# Fitting a nanobody to a charged helical face of TCHQD

The most distinctive residue of this site is a helical glutamate, with a second glutamate one turn before it and an arginine one turn after. It belongs to the target, glutathione S-transferase TCHQD from Arabidopsis thaliana, and the binder is a 123-residue nanobody. All structures and binding effects here are computed, not measured.

Target sequence: MQLYHHPYSIDSQRVRLALEEKGIDYTSYHVNPITGKHMDPSFFRMNPNAKLPVFRNGSHIILDTIEIIEYLERIAEVSSGIEDATFNREVVEWMRKIREWESKLFTLAHIPDNRRLYVSKFLRMVVIARMAESPDLASAYHRKLREAYDTEDKLKDPGALRRSKDHLLRLLDEVETKLEGTTYLAGNEFSMADVMLIPVLARLSLLDLEEEYISSRKNLAEYWALVRRRPSYKKVIGRYFNGWRKYATLVKTWMFVRVRSLLRKY

Starting nanobody: QVQLQESGGGLVQPGGSLRLSCAASGFTFSSYAMSWVRQAPGEGREWVSSISGSGGSTYYADSVKGRFTIARDNVKNTLYLLMDSLKSDDTAVYYCARDYRYSPSYDEYFDYWGQGTQVTVSS

Computed backbone of the complex, before any changes:
């Protein structure tokens, strides 16, 4: 089983947490989306939406995060011969609800404009170069270029940013209420609903927003402290939120983008 | 309120083709697996085809494999069934159904159904 992902991608973290909690072995391939590696023609043919993660088991390729998790659930049931009682309709409904929050717009709104625009210009030039190199994929690359412009337009719209924040606040209020009666999101046992939520909380921590969004909610704060002690969290997220790994990744990424831009070699 | 509305049925000769459509509203369409199920007169319901929420995975009953194509347009919130090489055995009411999961399951757990569209294959 193979996973193409990036350690700081929310959806990549979701799939990796699921793999670790189920004890499933996999081969890890890092693809940094800021460098444009996810737009390389070979990767794009396998993944025309150019989104992470990409899960592969032989000739079987799964691109959607929840679809991957449901596949992993089925594999675990077949191997054990036992259905997992913690994967039910409530879990699926929580997974869907949590996924509906637009994390990309929220994240980009907390990055300084000059850095964000520099990377955005770089990625658009990468897409344009790939369109010229691979005419058979041109319509799919053009769609990605349009998506990049649409995202930039949304970042200029205060209403879109406010709606993303208000959506997150409503989601976290629902989670806070649920956690009053249960240890984990979908009950007293850890489930795939928690796998979907933990990377959202980790993103808020990465953006230095814990006080505003997490610590202000008593049950959520206790939950956040609890889930960070899990071995799966430490391996998938905690390891990469260490100061040295975080700064090393940032420096490598900015050096790559800056050198490629200066050389005009995309 | 979840709504599913089928269209595109009709009378067609053996060997002919039809395209069925199902317009979806009242829910986030791309978040659910969708299926086509048919019911011939006096028969039970027969699963025909399923598609995952993203459209990345498609599944077909053996009786229609190679002749039918399921597709979805998540921008227009529409599910399609392209039916080629139609036979008299394909005569049925075709229903659009929503799975509560993102991927189709072996257990067909459909929580919402359309009203159906009649397909009649006769000379």
């Amino acid at each position: 089983m193979q996973l193409y992902h990036h350690p700081y991608s929310i959806d990549s973290q979701r799939v990796r947490l699921a793999l670790e909690e189920k004890g499933i072995d996999y081969t890890s391939y890092h693809v940094n989306p800021i460098t444009g590696k996810h737009m390389d023609p070979s990767f794009f043919r396998m993944n025309p939406n150019a989104k992470l993660p990409v899960f592969r088991n032989g000739s079987h390729i799964i691109l959607d995060t929840i679809e991957i998790i449901e596949y992993l659930e089925r594999i675990a049931e077949v191997s054990s011969g036992i259905e997992d009682a913690t994967f039910n309709r409530e879990v699926v409904e929580w997974m869907r609800k949590i996924r509906e929050w637009e994390s990309k717009l929220f994240t980009l709104a907390h990055i300084p404009d000059n850095r964000r625009l520099y990377v955005s210009k770089f990625l658009r030039m990468v897409v344009i170069a790939r369109m010229a190199e691979s005419p058979d994929l041109a319509s799919a690359y053009h769609r990605k270029l349009r998506e990049a412009y649409d995202t930039e337009d949304k970042l200029k719209d205060p209403g879109a940013l406010r709606r993303s924040k208000d959506h997150l606040l409503r989601l976290l209020d629902e989670v806070e209420t649920k956690l009053e009666g249960t240890t984990y999101l979908a009950g007293n046992e850890f489930s795939m609903a928690d796998v979907m939520l933990i990377p959202v909380l980790a993103r808020l921590s990465l953006l230095d927003l814990e006080e505003e969004y997490i610590s202000s909610r008593k049950n959520l704060a206790e939950y956040w402290a609890l889930v960070r002690r899990r071995p799966s969290y430490k391996k998938v997220i905690g390891r990469y939120f260490n100061g040295w790994r975080k700064y090393a990744t940032l420096v490598k990424t900015w050096m790559f983008v800056r050198v490629r831009s200066l050389l005009r070699k995309y | 309120q979840v709504q599913l509305q089928e269209s595109g049925g009709g009378l067609v000769q053996p060997g002919g083709s039809l395209r069925l459509s199902c317009a979806a509203s009242g829910f986030t369409f791309s978040s659910y697996a969708m299926s086509w199920v048919r019911q011939a007169p006096g028969e039970g319901r027969e699963w025909v085809s399923s598609i995952s929420g993203s459209g990345g995975s498609t599944y077909y009953a053996d009786s229609v494999k190679g002749r039918f194509t399921i597709a979805r347009d998540n921008v227009k919130n529409t599910l399609y069934l392209l039916m080629d090489s139609l036979k008299s055995d394909d005569t049925a009411v075709y229903y659009c159904a929503r799975d509560y999961r993102y991927s189709p399951s072996y257990d067909e757990y459909f929580d919402y159904w359309g009203q159906g569209t009649q397909v009649t294959v006769s000379s």

Numbering runs sequentially along each chain, with no antibody scheme. Every mutation is in the binder, and each step builds on the running best, initially the starting design.

## CDR1, CDR2 and the middle of CDR3

Step 1 is p.Ser54Arg + p.Pro104Gly, in CDR2 and CDR3. The starting design cannot be placed reliably on the target, so neither old residue has assignable contacts. With this pair, predicted binding stays equally poor. A new positive charge and a freer backbone leave the placement uncertain, and neither is kept.

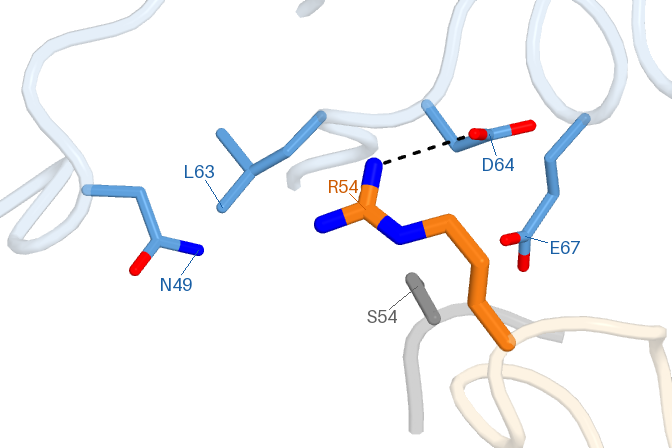
Binder mutation p.Ser54Arg, with the old side chain gray, the new one orange, and target Asn49, Leu63, Asp64 and Glu67 blue. Here and below, any dashes link polar atoms that lie close in one sampled model; only those that persist from model to model count as bonds in the text.

In step 2 it is p.Ser31Arg + p.Pro104Gly that is under test, again replacing residues with no known partners: predicted binding holds at the same poor level. An arginine in CDR1 settles the pose no better than one in CDR2, and the start remains the running best.

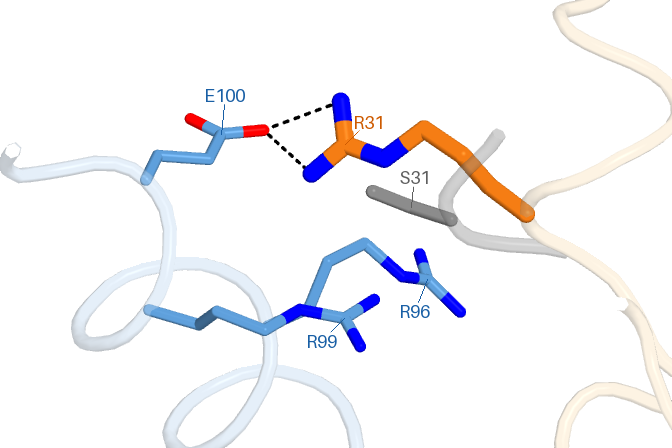
Binder mutation p.Ser31Arg with target Arg96, Arg99 and Glu100.

Step 3, p.Thr28Arg + p.Ser52Tyr + p.Tyr102Asn, changes a residue in each CDR of the same unplaced design. The computed call on binding is neutral. There is still no trustworthy interface to interpret, and the mutations are dropped.

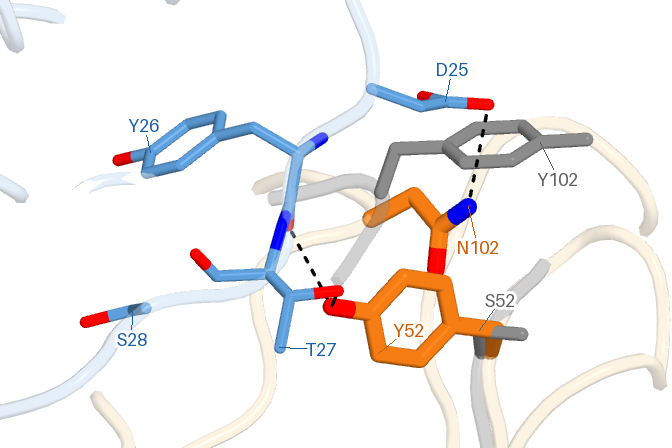
Mutations p.Tyr102Asn + p.Ser52Tyr, with the old binder laid onto the new pose, beside target Asp25, Tyr26, Thr27 and Ser28.

## CDR3 and the target helices

Step 4 swaps two CDR3 tyrosines, neither with defined contacts: p.Tyr100Trp + p.Tyr106Trp. The pair strengthens predicted binding and becomes the running best. A credible pose appears, in which binder Trp100 lies against target Asn88, Arg89 and Val92 while its backbone hydrogen-bonds to target Arg96. Binder Trp106 finds no lasting partner.

The broad indole at position 100 plausibly suits the target's valine and the aliphatic stem of its arginine. That makes Trp100 the likelier contributor, though this step cannot separate the two mutations.

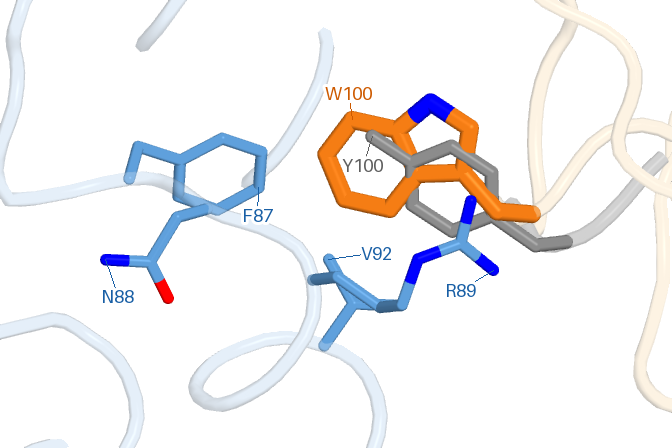
Binder mutation p.Tyr100Trp with target Phe87, Asn88, Arg89 and Val92.

Step 5 is p.Ser57His + p.Ser103Arg. In CDR2, Ser57 only grazes target Glu67, whereas Ser103 in CDR3 hydrogen-bonds to target Glu70 through both backbone and side chain. In this mutant, predicted binding is greatly diminished, and the pair is discarded. The pose becomes unreliable. Arginine looks attractive beside a glutamate, but it may be too long for a spot where a small hydroxyl already reaches. The histidine could share the blame.

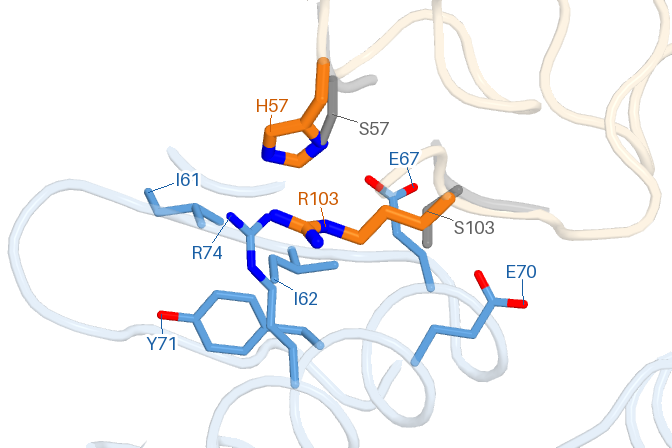
Binder mutations p.Ser103Arg + p.Ser57His with target residues including Glu67, Glu70, Tyr71 and Arg74.

Step 6, p.Trp100Tyr + p.Pro104Gly, replaces the indole on the target's Arg89 and Val92 patch, along with a proline whose backbone hydrogen-bonds to target Arg74. With these mutations, modelled binding weakens, so the running best stands. No dependable pose remains, perhaps because tyrosine covers the patch less well.

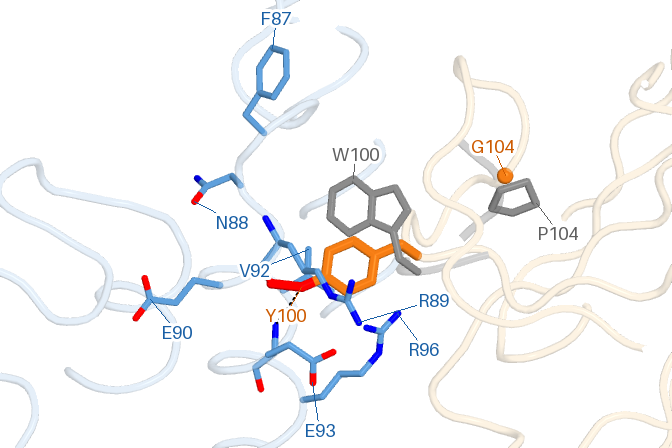
Binder mutations p.Trp100Tyr + p.Pro104Gly with target residues including Asn88, Arg89, Val92 and Arg96.

In step 7 it is p.Pro104Gly + p.Trp106Tyr that is examined, changing the proline bonded to target Arg74 and the tryptophan with no regular partner: predicted binding improves. Both mutations carry forward.

Binder Gly104 keeps the backbone bond to target Arg74, the restored Tyr106 stays unengaged, and binder Arg101 gains a salt bridge to target Glu70. Glycine may let the loop relax against the helix, although its effect is not isolated and it does not rescue the designs in steps 1, 2 and 6. The modelled pose evidently does not need Trp106.

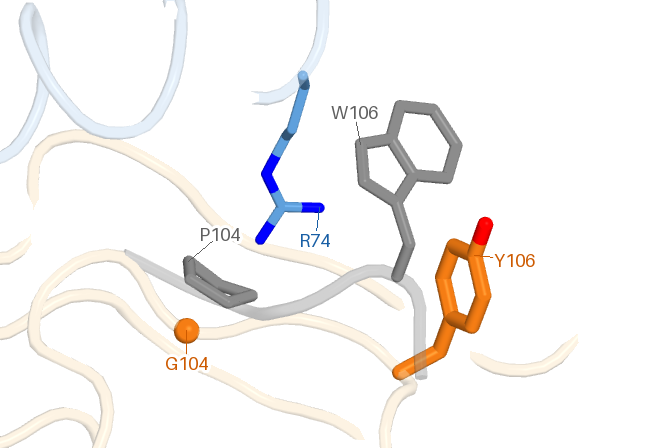
Binder mutations p.Pro104Gly + p.Trp106Tyr with target Arg74.

## Around the target's Val92 and Arg74

Step 8 is p.Trp100Tyr + p.Ser103Thr. The indole rests on its patch, while the serine sits against target Glu67 and Glu70 and hydrogen-bonds to the latter. The computed verdict on binding is strongly unfavorable, and neither mutation is kept. The binder loses its defined placement. Threonine retains a hydroxyl, but its extra methyl may crowd a close fit, an effect that cannot be separated from losing the tryptophan.

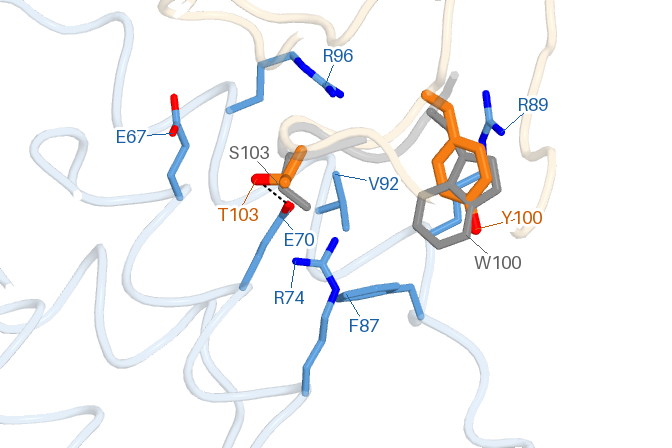
Binder mutations p.Trp100Tyr + p.Ser103Thr with target residues including Glu67, Glu70, Arg89 and Val92.

Step 9 is p.Trp100Tyr + p.Ser105Asp + p.Asp107Lys. Besides the same indole, it replaces a CDR3 serine that brushes target Arg74 and an aspartate with no consistent contact. The combination weakens predicted binding and is set aside.

Here the pose survives. Binder Tyr100 lies on target Arg89, Val92 and Glu93, hydrogen-bonds to Glu93 and the Arg89 backbone, and keeps its own backbone bond to Arg96. Binder Asp105 forms a salt bridge with target Arg74, binder Tyr106 leans on that arginine, and Lys107 stays free. These contacts look appealing and do not explain the decline.

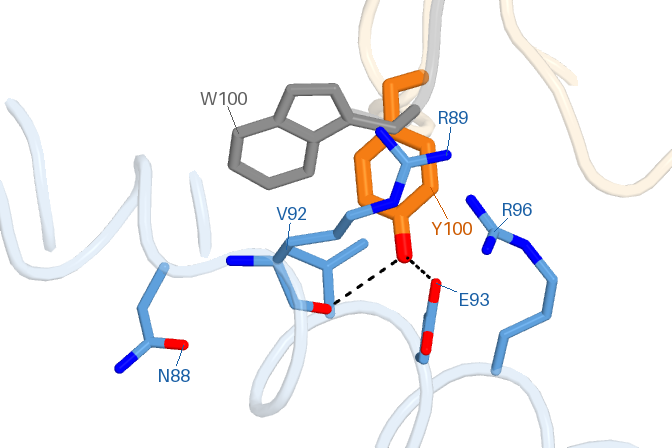
Binder mutation p.Trp100Tyr with target Asn88, Arg89, Val92, Glu93 and Arg96.

Step 10, p.Trp100Tyr + p.Ser105Tyr + p.Glu108Ser, again changes the packed indole and the serine near target Arg74, now with an unengaged CDR3 glutamate. This mutant's expected binding is diminished, and the running best is unchanged. Binder Tyr100 contacts target Arg89 and Val92 and retains the backbone bond to Arg96, but lacks the indole's contact with Asn88. Binder Tyr105 rests on target Arg74. Reduced coverage at position 100 may outweigh anything that ring adds.

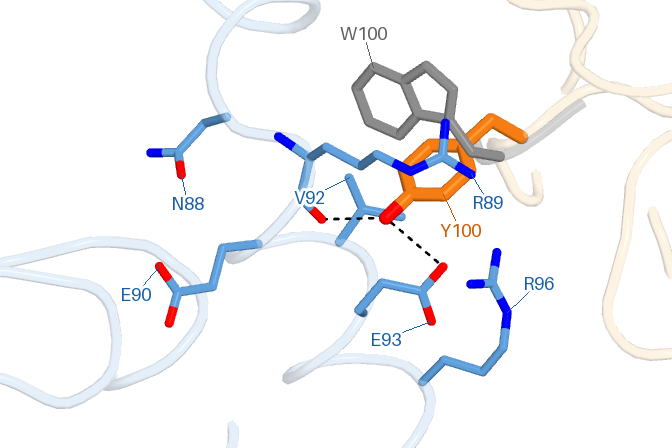
Binder mutation p.Trp100Tyr amid target Asn88, Arg89, Glu90, Val92, Glu93 and Arg96.

## CDR2 and CDR3 along the target's Glu67 helix

Step 11 is p.Gly56Ser + p.Ser57Tyr + p.Trp100Tyr. Both CDR2 residues skim target Glu67, and the tryptophan covers its usual patch. With this set, predicted binding weakens sharply, so nothing carries forward. No reliable pose is found. Added bulk and the loss of a glycine may disturb CDR2, compounding the change at position 100.

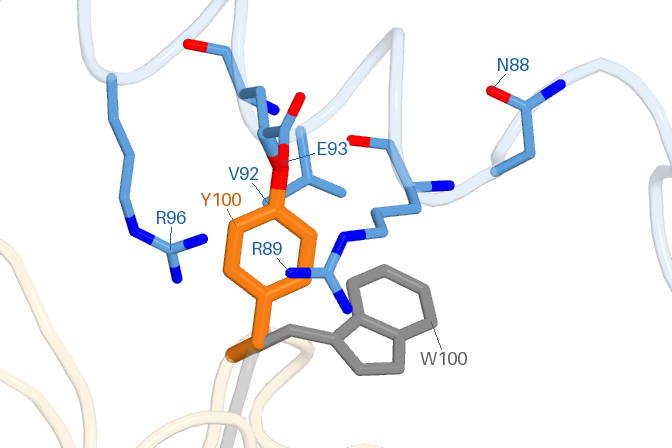
Binder mutation p.Trp100Tyr beside target Asn88, Arg89, Val92, Glu93 and Arg96.

In step 12 it is the turn of p.Gly53Ser + p.Ser105Trp, replacing a CDR2 glycine with no stable contact and the serine at the edge of target Arg74. Predicted binding improves greatly, giving a new running best.

Binder Ser53 hydrogen-bonds to target Glu67 through backbone and hydroxyl, and binder Trp105 lies across target Glu70 and Arg74. Binder Tyr102 now also settles against target Val92 and Arg96. Meanwhile binder Arg101 loses its salt bridge to target Glu70 and its contact with Phe87, but escapes the like charge of Arg74. Short polar bonds and broad packing probably more than repay the lost bridge, though neither mutation can claim the gain alone.

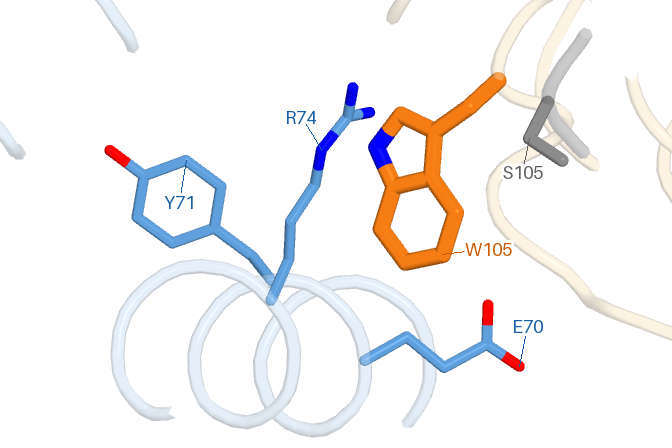
Binder mutation p.Ser105Trp with target Glu70, Tyr71 and Arg74.

Step 13, p.Ser53Gly + p.Trp100Phe + p.Trp105Ser, replaces the serine bonded to target Glu67 and the indoles lying on target Val92 and Arg74. The computed call on binding is strongly unfavorable, and the running best stays. The pose is no longer credible. This sequence is simply the step 7 design with phenylalanine at position 100, and that design does have a defined pose, so an aromatic ring alone seems insufficient there.

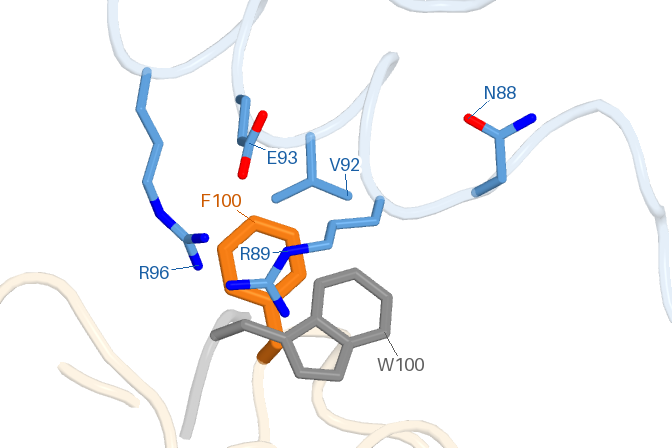
Binder mutation p.Trp100Phe with target Asn88, Arg89, Val92, Glu93 and Arg96.

Step 14 is p.Ser103Lys alone, at the serine that nestles against target Glu70 and hydrogen-bonds to it. The mutation greatly weakens predicted binding and is rejected. The binder can no longer be placed with confidence. As the arginine and threonine variants also suggest, small size and hydroxyl geometry seem to matter more here than opposite charge.

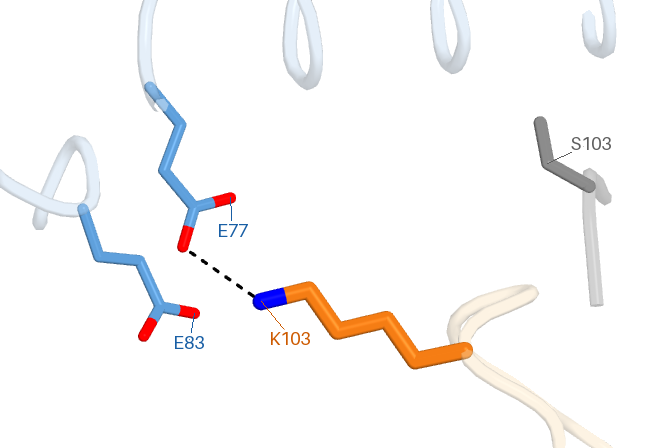
Mutation p.Ser103Lys, with the old binder laid onto the new pose, beside target Glu77 and Glu83.

## The whole interface

The overall best is the step 12 design, which carries p.Gly53Ser + p.Tyr100Trp + p.Pro104Gly + p.Ser105Trp. Its predicted binding is far better than the start's, with moderate confidence in the interface.

Final nanobody: QVQLQESGGGLVQPGGSLRLSCAASGFTFSSYAMSWVRQAPGEGREWVSSISSSGGSTYYADSVKGRFTIARDNVKNTLYLLMDSLKSDDTAVYYCARDWRYSGWYDEYFDYWGQGTQVTVSS

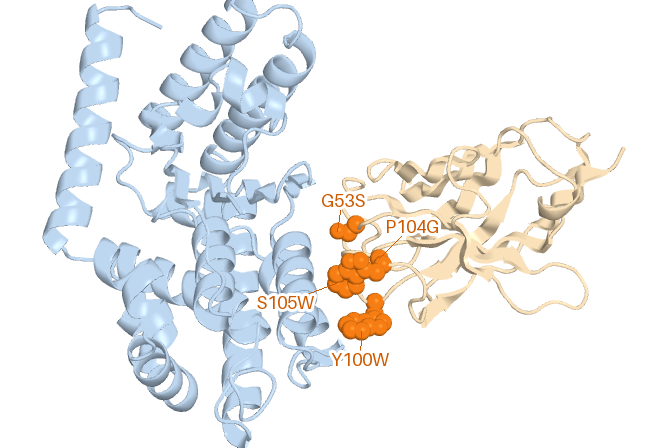
The final complex, with the target pale blue, the binder pale orange, and side chains that differ from the start as orange spheres.

The predictions favor small hydrogen-bond donors at the target's glutamates: binder Ser52, Ser53 and Ser54 around Glu67, and binder Ser103 at Glu70. They favor large aromatics alongside, with Trp100 on target Asn88, Arg89 and Val92, and Trp105 on target Glu70 and Arg74, next to a flexible binder Gly104.

Supporting contacts, none tested individually, come from binder Tyr102 on target Ile66, Val92 and Arg96, binder Ser31 and Tyr32 on target Arg96, and a salt bridge from binder Asp111 to target Arg89.

The predictions argue against a smaller ring at binder position 100, against enlarging Ser103, and against choosing a mutation merely because it offers the target an opposite charge.